The target is a HicB-like antitoxin domain-containing protein from Vibrionaceae.

Target sequence, possibly a single domain: MIYWTEIEEPYKGFTIYIDENPDAYRGGFEFCISNGTTILEQGLTADLESAFSTAQKWVDDYLIIPQFD

Starting nanobody, numbered sequentially along the chain: EVQLVESGGGLVQPGGSLRLSCAASGRTSLVYAMGWFRQAPGQEREFVAMIAIFTGRTDYSDSAKGRFTISRDNAKNTVYLQMNSLKPEDTGVYFCAAAALIRGNTIYWGQGTQVTVSS

Folding the sequences together gives this model.
């Protein structure tokens, strides 16, 4: 029942975390994207649906772009 | 600020089917999960099925897998539980639940609808 008390959305091998913006005055929602060990990206959106879609798009783009060492 | 109304319960013979509905209203844009729990008299409320609103990912209890299907009609803020191959042990009150990010993670409950599986 993990999803009932916090938002941890698995997506293509990553975990997307979503919560209310820590800065209550500014409002909105914060997403964080993890590969299991490291937060790779985070951001803010005005609404909850956008937090999901923005995080998923970041993952999709990340997986398409070749990673060069 | 989220209201849930269940419908579709009733009396059915073993092996029969029922479809439960749960209509959500209020601040539904902040609901990130909906699903079903059930409770038989003298027992704790137990998880049955859930659907993640923004991704469509579903999850089921072991007792529901293969027999029950949760689905959603996004345009109506409504989720459904199709229950097939019903058994007497499925008898109980079925509650719709919604998780919303409203000043933290808050769970809202419907009034419940009775499902009775009996010969």
């Amino acid at each position: 029942m993990i999803y009932w008390t916090e938002i941890e959305e698995p997506y293509k091998g990553f975990t997307i975390y979503i919560d209310e913006n820590p800065d209550a005055y500014r409002g909105g929602f914060e997403f964080c994207i993890s590969n299991g060990t490291t937060i790779l990206e985070q951001g803010l959106t005005a609404d909850l649906e956008s937090a999901f879609s923005t995080a998923q798009k970041w993952v999709d783009d990340y997986l398409i772009i070749p990673q060069f060492d | 600020e989220v209201q849930l109304v269940e419908s579709g319960g009733g009396l059915v013979q073993p092996g029969g089917s029922l479809r439960l509905s749960c209509a959500a209203s209020g601040r539904t844009s902040l609901v990130y999960a909906m699903g079903w729990f059930r409770q038989a008299p003298g027992q704790e409320r137990e998880f049955v099925a859930m659907i993640a609103i923004f991704t469509g990912r579903t999850d089921y209890s072991d007792s529901a897998k293969g027999r029950f299907t949760i689905s959603r009609d996004n345009a109506k803020n409504t989720v459904y539980l199709q229950m097939n191959s019903l058994k007497p042990e499925d008898t109980g009150v079925y509650f719709c639940a919604a998780a919303a990010l409203i000043r933290g993670n808050t769970i809202y409950w419907g009034q419940g609808t009775q499902v009775t599986v009996s010969s």

Every structure and outcome here reflects a computed view of the interface, not a laboratory measurement.

The first trial makes two CDR2 changes, M50L and F54W, in the starting design. Binder M50 lies against target Y3 and W4, and binder F54 against the target's helical L48, E49 and F52. Scored against the target, the variant shows a large predicted loss in affinity. It cannot be placed reliably, so its contacts are unknown. Tryptophan may be too bulky beside the helix, but either change could be responsible. The starting design remains the current lead.

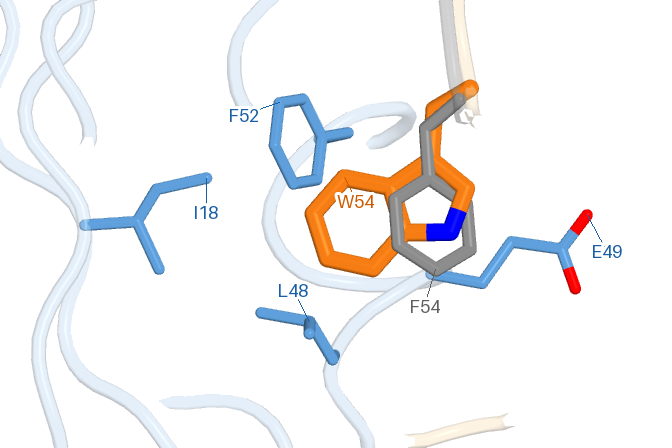
F54W laid onto the earlier pose near target L48, E49 and F52, with the old side chain gray, the new one orange and target residues blue. Dashes in these pictures mark polar contacts in a single prediction; the text follows the consensus of the predictions, so the two can differ.

The next trial, T55N, alters a CDR2 threonine that hydrogen-bonds to target E9 and rests against E9 and F52. With this change, predicted affinity decreases sharply. Asparagine keeps the hydrogen bond but loses the packing, suggesting that threonine's methyl group matters. Elsewhere, binder I107 gains target W4 and binder F37 loses target M1. The change is dropped.

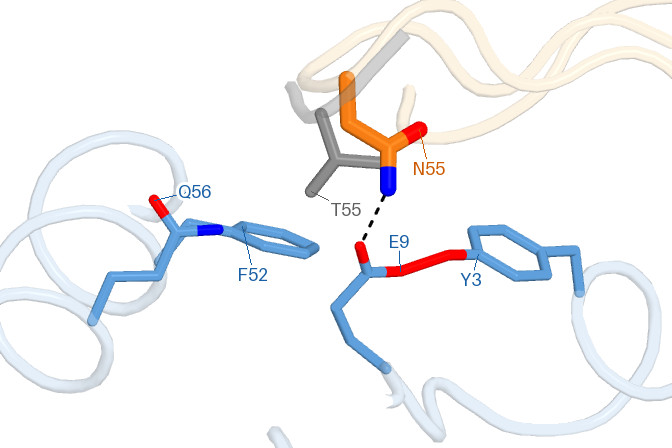
T55N with target Y3, E9, F52 and Q56.

F54R and N105Y replace the CDR2 ring lying against the target helix and a CDR3 asparagine touching target T5. This variant is expected to bind far less tightly than the current lead. No dependable pose emerges. A charge may suit the hydrophobic target L48 and F52 poorly, although the tyrosine could also contribute.

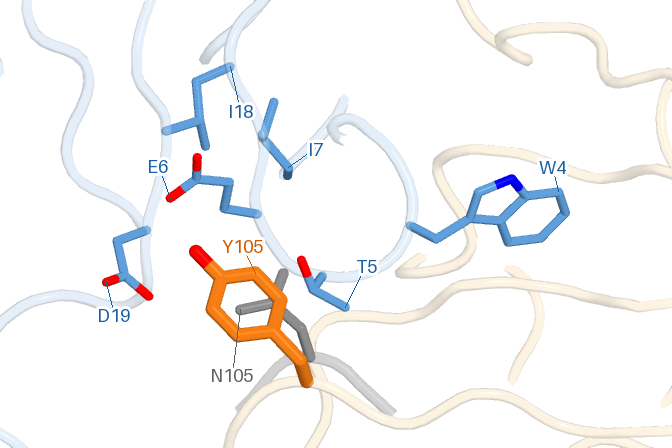
N105Y laid onto the earlier pose near target W4, T5, E6 and I7.

I102G and N105P both fall in CDR3, where I102 grazes target E20 and N105 meets target T5. For this variant, modelled binding deteriorates greatly. Its placement is uncertain. Glycine loosens a backbone and proline constrains it, so either might disturb the loop's shape.

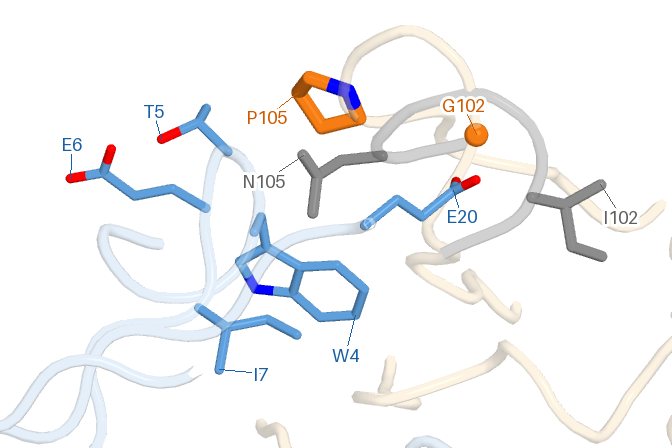
N105P and I102G with target T5, E6 and E20.

R103V changes a CDR3 residue whose backbone hydrogen-bonds to target E20. Compared with the current lead, the variant shows a predicted loss in affinity. Valine only brushes E20, and the hydrogen bond is gone. Binder L101 and F37 lose target L48 and M1, respectively, while binder I107 gains target W4. The β-branched side chain may shift the loop, which would explain how a backbone contact can depend on residue identity.

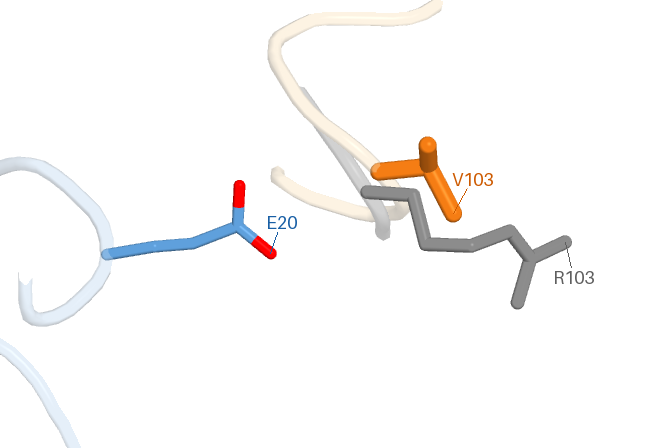
R103V beside target E20.

L30T and R57N replace a CDR1 leucine touching target F29 and a CDR2 arginine that forms a salt bridge with target E9 and leans on P10. With both changes, affinity is predicted to fall steeply. The binding mode is unresolved. Asparagine cannot supply the charge pair and threonine offers less hydrophobic surface, so both are plausible costs.

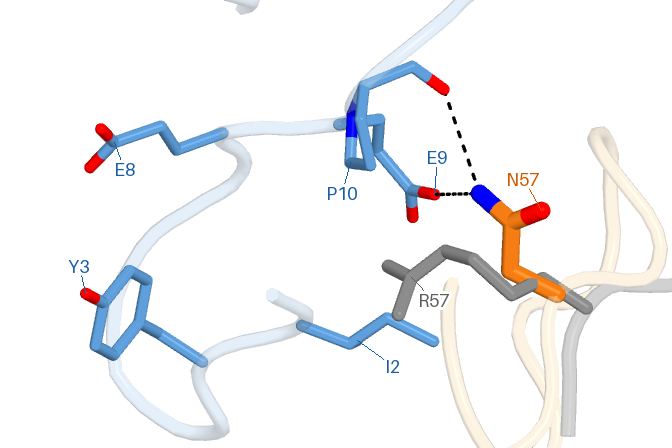
R57N with target E8, E9 and P10.

The next trial pairs Y32D with N105L. In CDR1, Y32 contacts target Y3 and I7 and hydrogen-bonds to the W4 backbone, while binder N105 touches target T5. Taken together, the changes are expected to leave binding much weaker than in the current lead. No reliable contacts can be assigned. A short, charged aspartate probably fits this hydrophobic site badly, though its effect is not isolated.

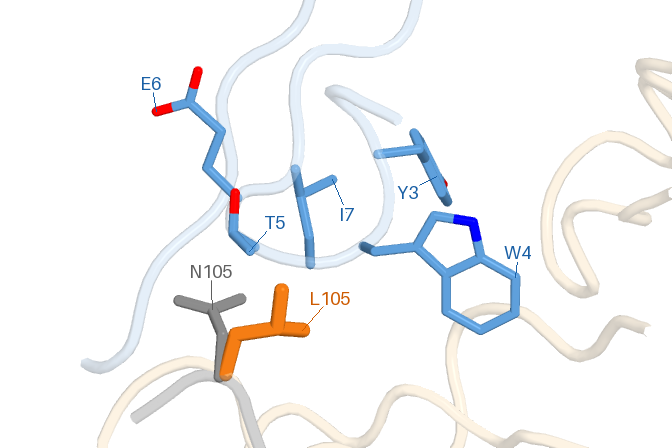
N105L laid onto the earlier pose near target W4, T5 and E6.

F54M and L101Y alter two binder residues that share target L48. F54 also meets target E49 and F52, and L101 in CDR3 meets target D19, E20 and F29. For this variant, predicted binding deteriorates markedly. The complex is not modelled with confidence. Tyrosine may crowd the leucine's site, or flexible methionine may be a poor substitute for a flat ring.

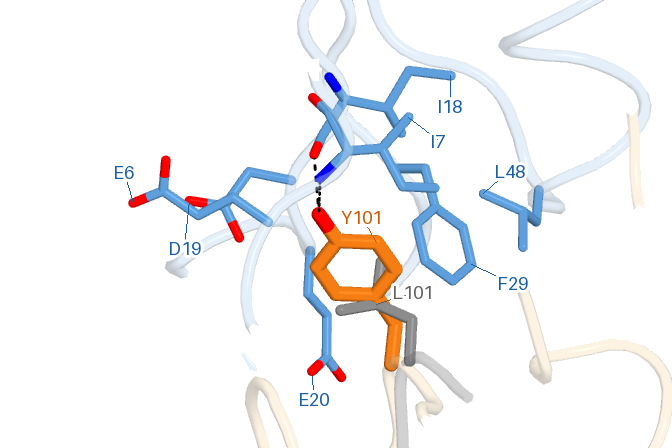
L101Y among target D19, E20, F29 and L48.

A52M and F54L both lie in CDR2, where A52 touches target Y3 and F54 covers the target helix. Scored against the target, the variant shows a large computed loss in affinity. It has no trustworthy pose. Methionine may not fit in the alanine's space, and leucine may cover less of the helix. The starting design is still the current lead.

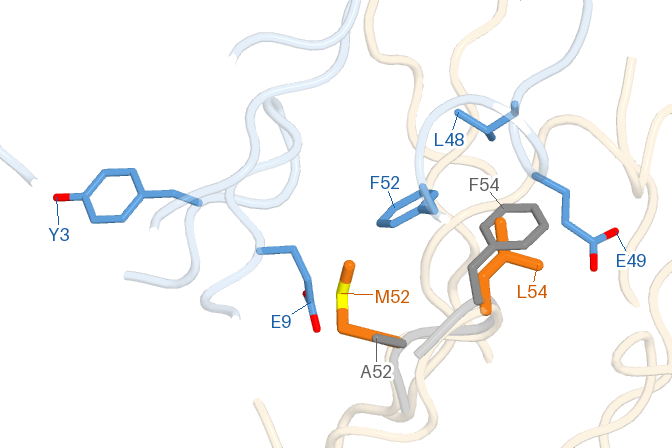
F54L and A52M with target Y3, E9, L48, E49 and F52.

Y32W enlarges the CDR1 aromatic that contacts target Y3, I7 and the W4 backbone. With this change, affinity for the target is predicted to increase. Tryptophan gives up the hydrogen bond and the Y3 contact but lies against target W4, E6, I7 and F52. Its neighbours adjust: binder A33 moves from target Y3 to W4, binder A52 loses Y3 as binder F47 gains it, and binder L101 reaches target I7. The broader ring's packing apparently outweighs the lost bond. The Y32W variant becomes the current lead.

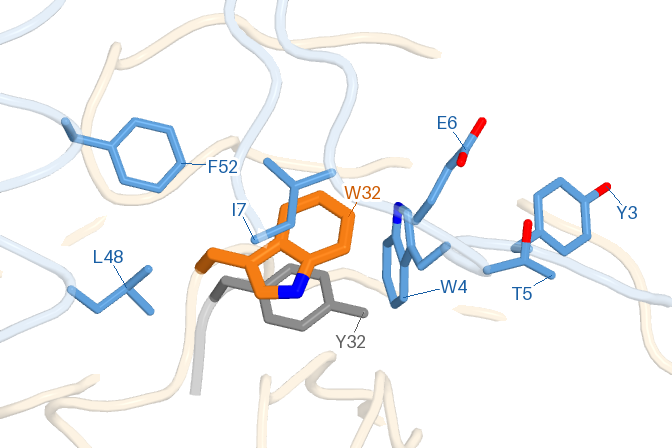
Y32W among target Y3, W4, E6, I7 and F52.

M50L and N105P are now combined, at binder positions that touch target W4 and T5, respectively. The variant is expected to bind far less tightly than the current lead. Both new residues keep those partners, so the contacts do not explain the result. Proline may strain CDR3, or branched leucine may fit W4 less well.

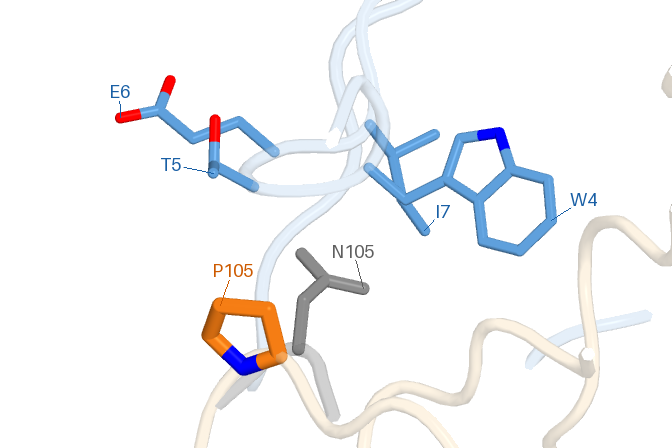
N105P with target W4, T5, E6 and I7.

S29A and A97S change a CDR1 serine that skims target L48 and a CDR3 alanine set against target W4. For this variant, modelled binding deteriorates. The contacts persist and offer no clear cause. A hydroxyl beside the target's indole ring could be unfavorable, but S29A may also matter.

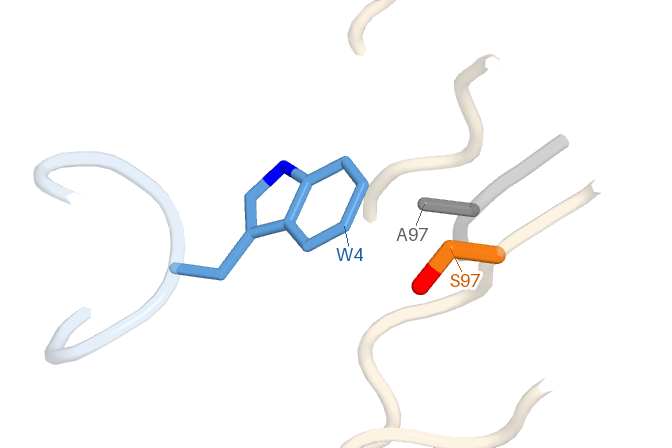
A97S beside target W4.

I102Y and G104L alter the CDR3 stretch beside target E20, which I102 grazes and the G104 backbone hydrogen-bonds to. Against the current lead, the variant shows a large predicted loss in affinity. Tyrosine still only grazes E20, while leucine holds no lasting target contact. The lost bond may need a backbone conformation that favors glycine, although the two changes are not separated.

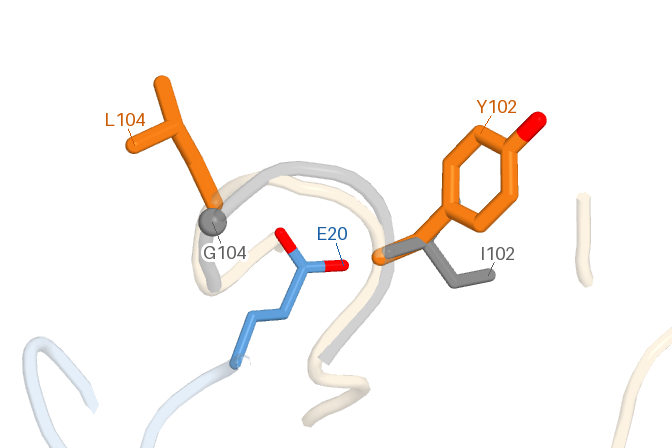
I102Y and G104L beside target E20.

A52G and A97G each remove a methyl group. In the current lead, A52 in CDR2 lightly touches target E9, and A97 in CDR3 rests against target W4. With these changes, affinity is expected to increase. Binder G52 has no stable target contact, G97 only brushes W4, and binder L101 loses target I7, so the contacts do not account for the gain. The glycines may give neighbouring residues room to settle, but neither can be credited alone. Both join Y32W in the current lead.

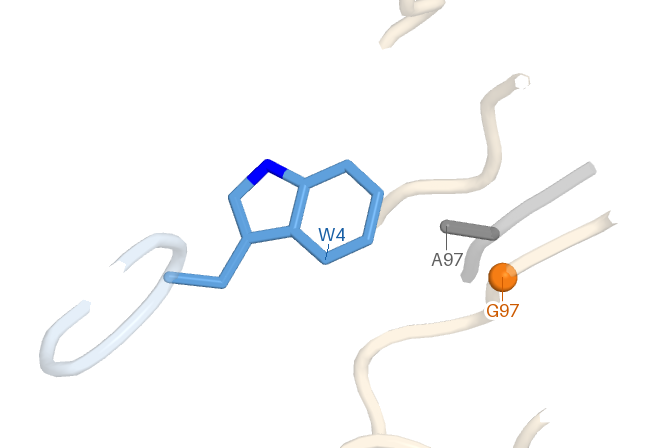
A97G beside target W4.

G97Y and L101Y place tyrosines in CDR3, replacing the glycine near target W4 and the leucine against target D19, E20, F29 and L48. Together they are predicted to make binding far weaker than in the current lead. The variant cannot be positioned with confidence. Crowding at either site is plausible, and would fit the other trials at these positions.

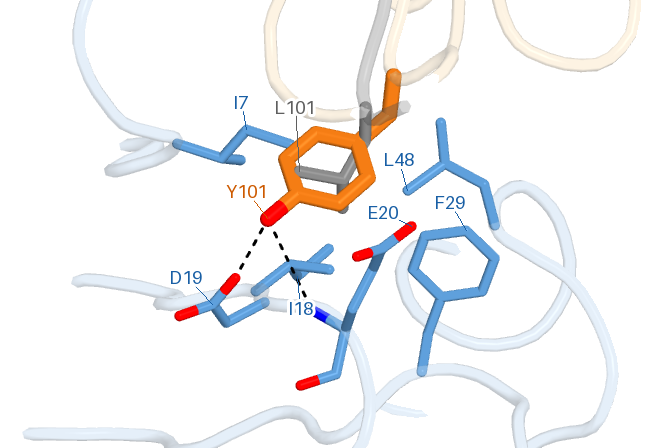
L101Y with target I7, D19, E20, F29 and L48.

I102A shortens a CDR3 side chain that makes only glancing contact with target E20. For this variant, predicted binding deteriorates. Alanine keeps that marginal contact, while binder L101 gains target I7 and binder W32 loses target E6. Isoleucine may therefore help indirectly, by supporting the loop's shape. The change is dropped.

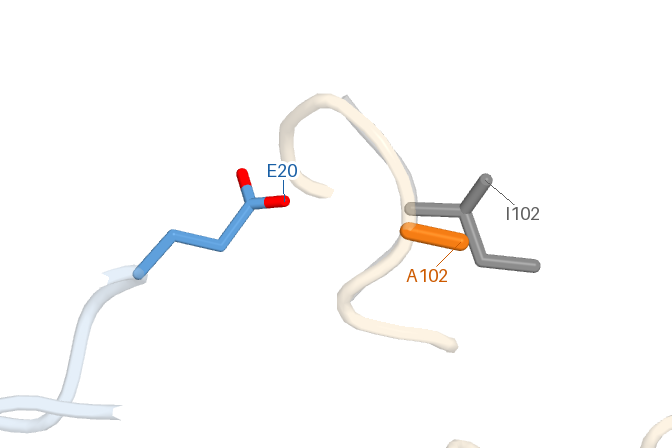
I102A beside target E20.

The best design overall carries Y32W, A52G and A97G. It is predicted to bind far better than the start, with moderate confidence in its modelled interface.

Final sequence: EVQLVESGGGLVQPGGSLRLSCAASGRTSLVWAMGWFRQAPGQEREFVAMIGIFTGRTDYSDSAKGRFTISRDNAKNTVYLQMNSLKPEDTGVYFCGAAALIRGNTIYWGQGTQVTVSS

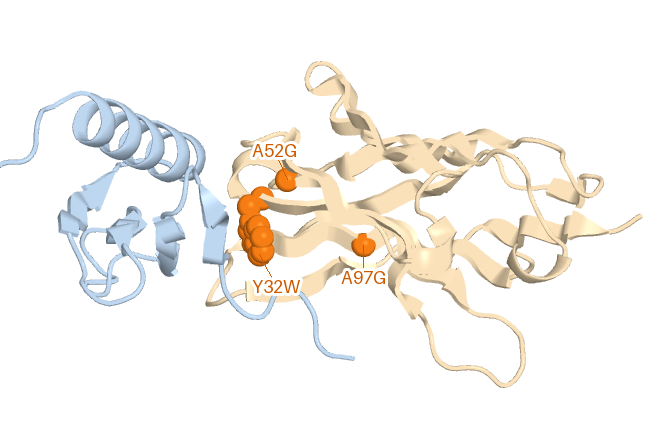
The final complex, with the target pale blue, the binder pale orange and the changes Y32W, A52G and A97G marked as orange spheres.

The predictions favor a binder that surrounds target Y3 and W4 with nonpolar side chains. Tryptophan at binder position 32 is the best-supported choice, spanning target W4, E6, I7 and F52, while binder A33, F37, F47, M50, A99 and I107 complete the patch. Binder L30, F54 and L101 cover the hydrophobic surface around target F29, L48 and F52. At target E9, the favored partners are binder T55, which both packs and hydrogen-bonds, and a positively charged R57. CDR3 fares best with I102, R103, G104 and N105 intact, preserving backbone hydrogen bonds to target E20 and contact with T5. Glycines at binder positions 52 and 97 are favored as a pair.

The predictions argue directly against T55N, R103V and I102A. With less certainty, because these changes come in pairs, they also disfavor aspartate at binder position 32, larger side chains at 52, 97, 101 and 104, and the tested replacements of L30, M50, F54, R57 and N105.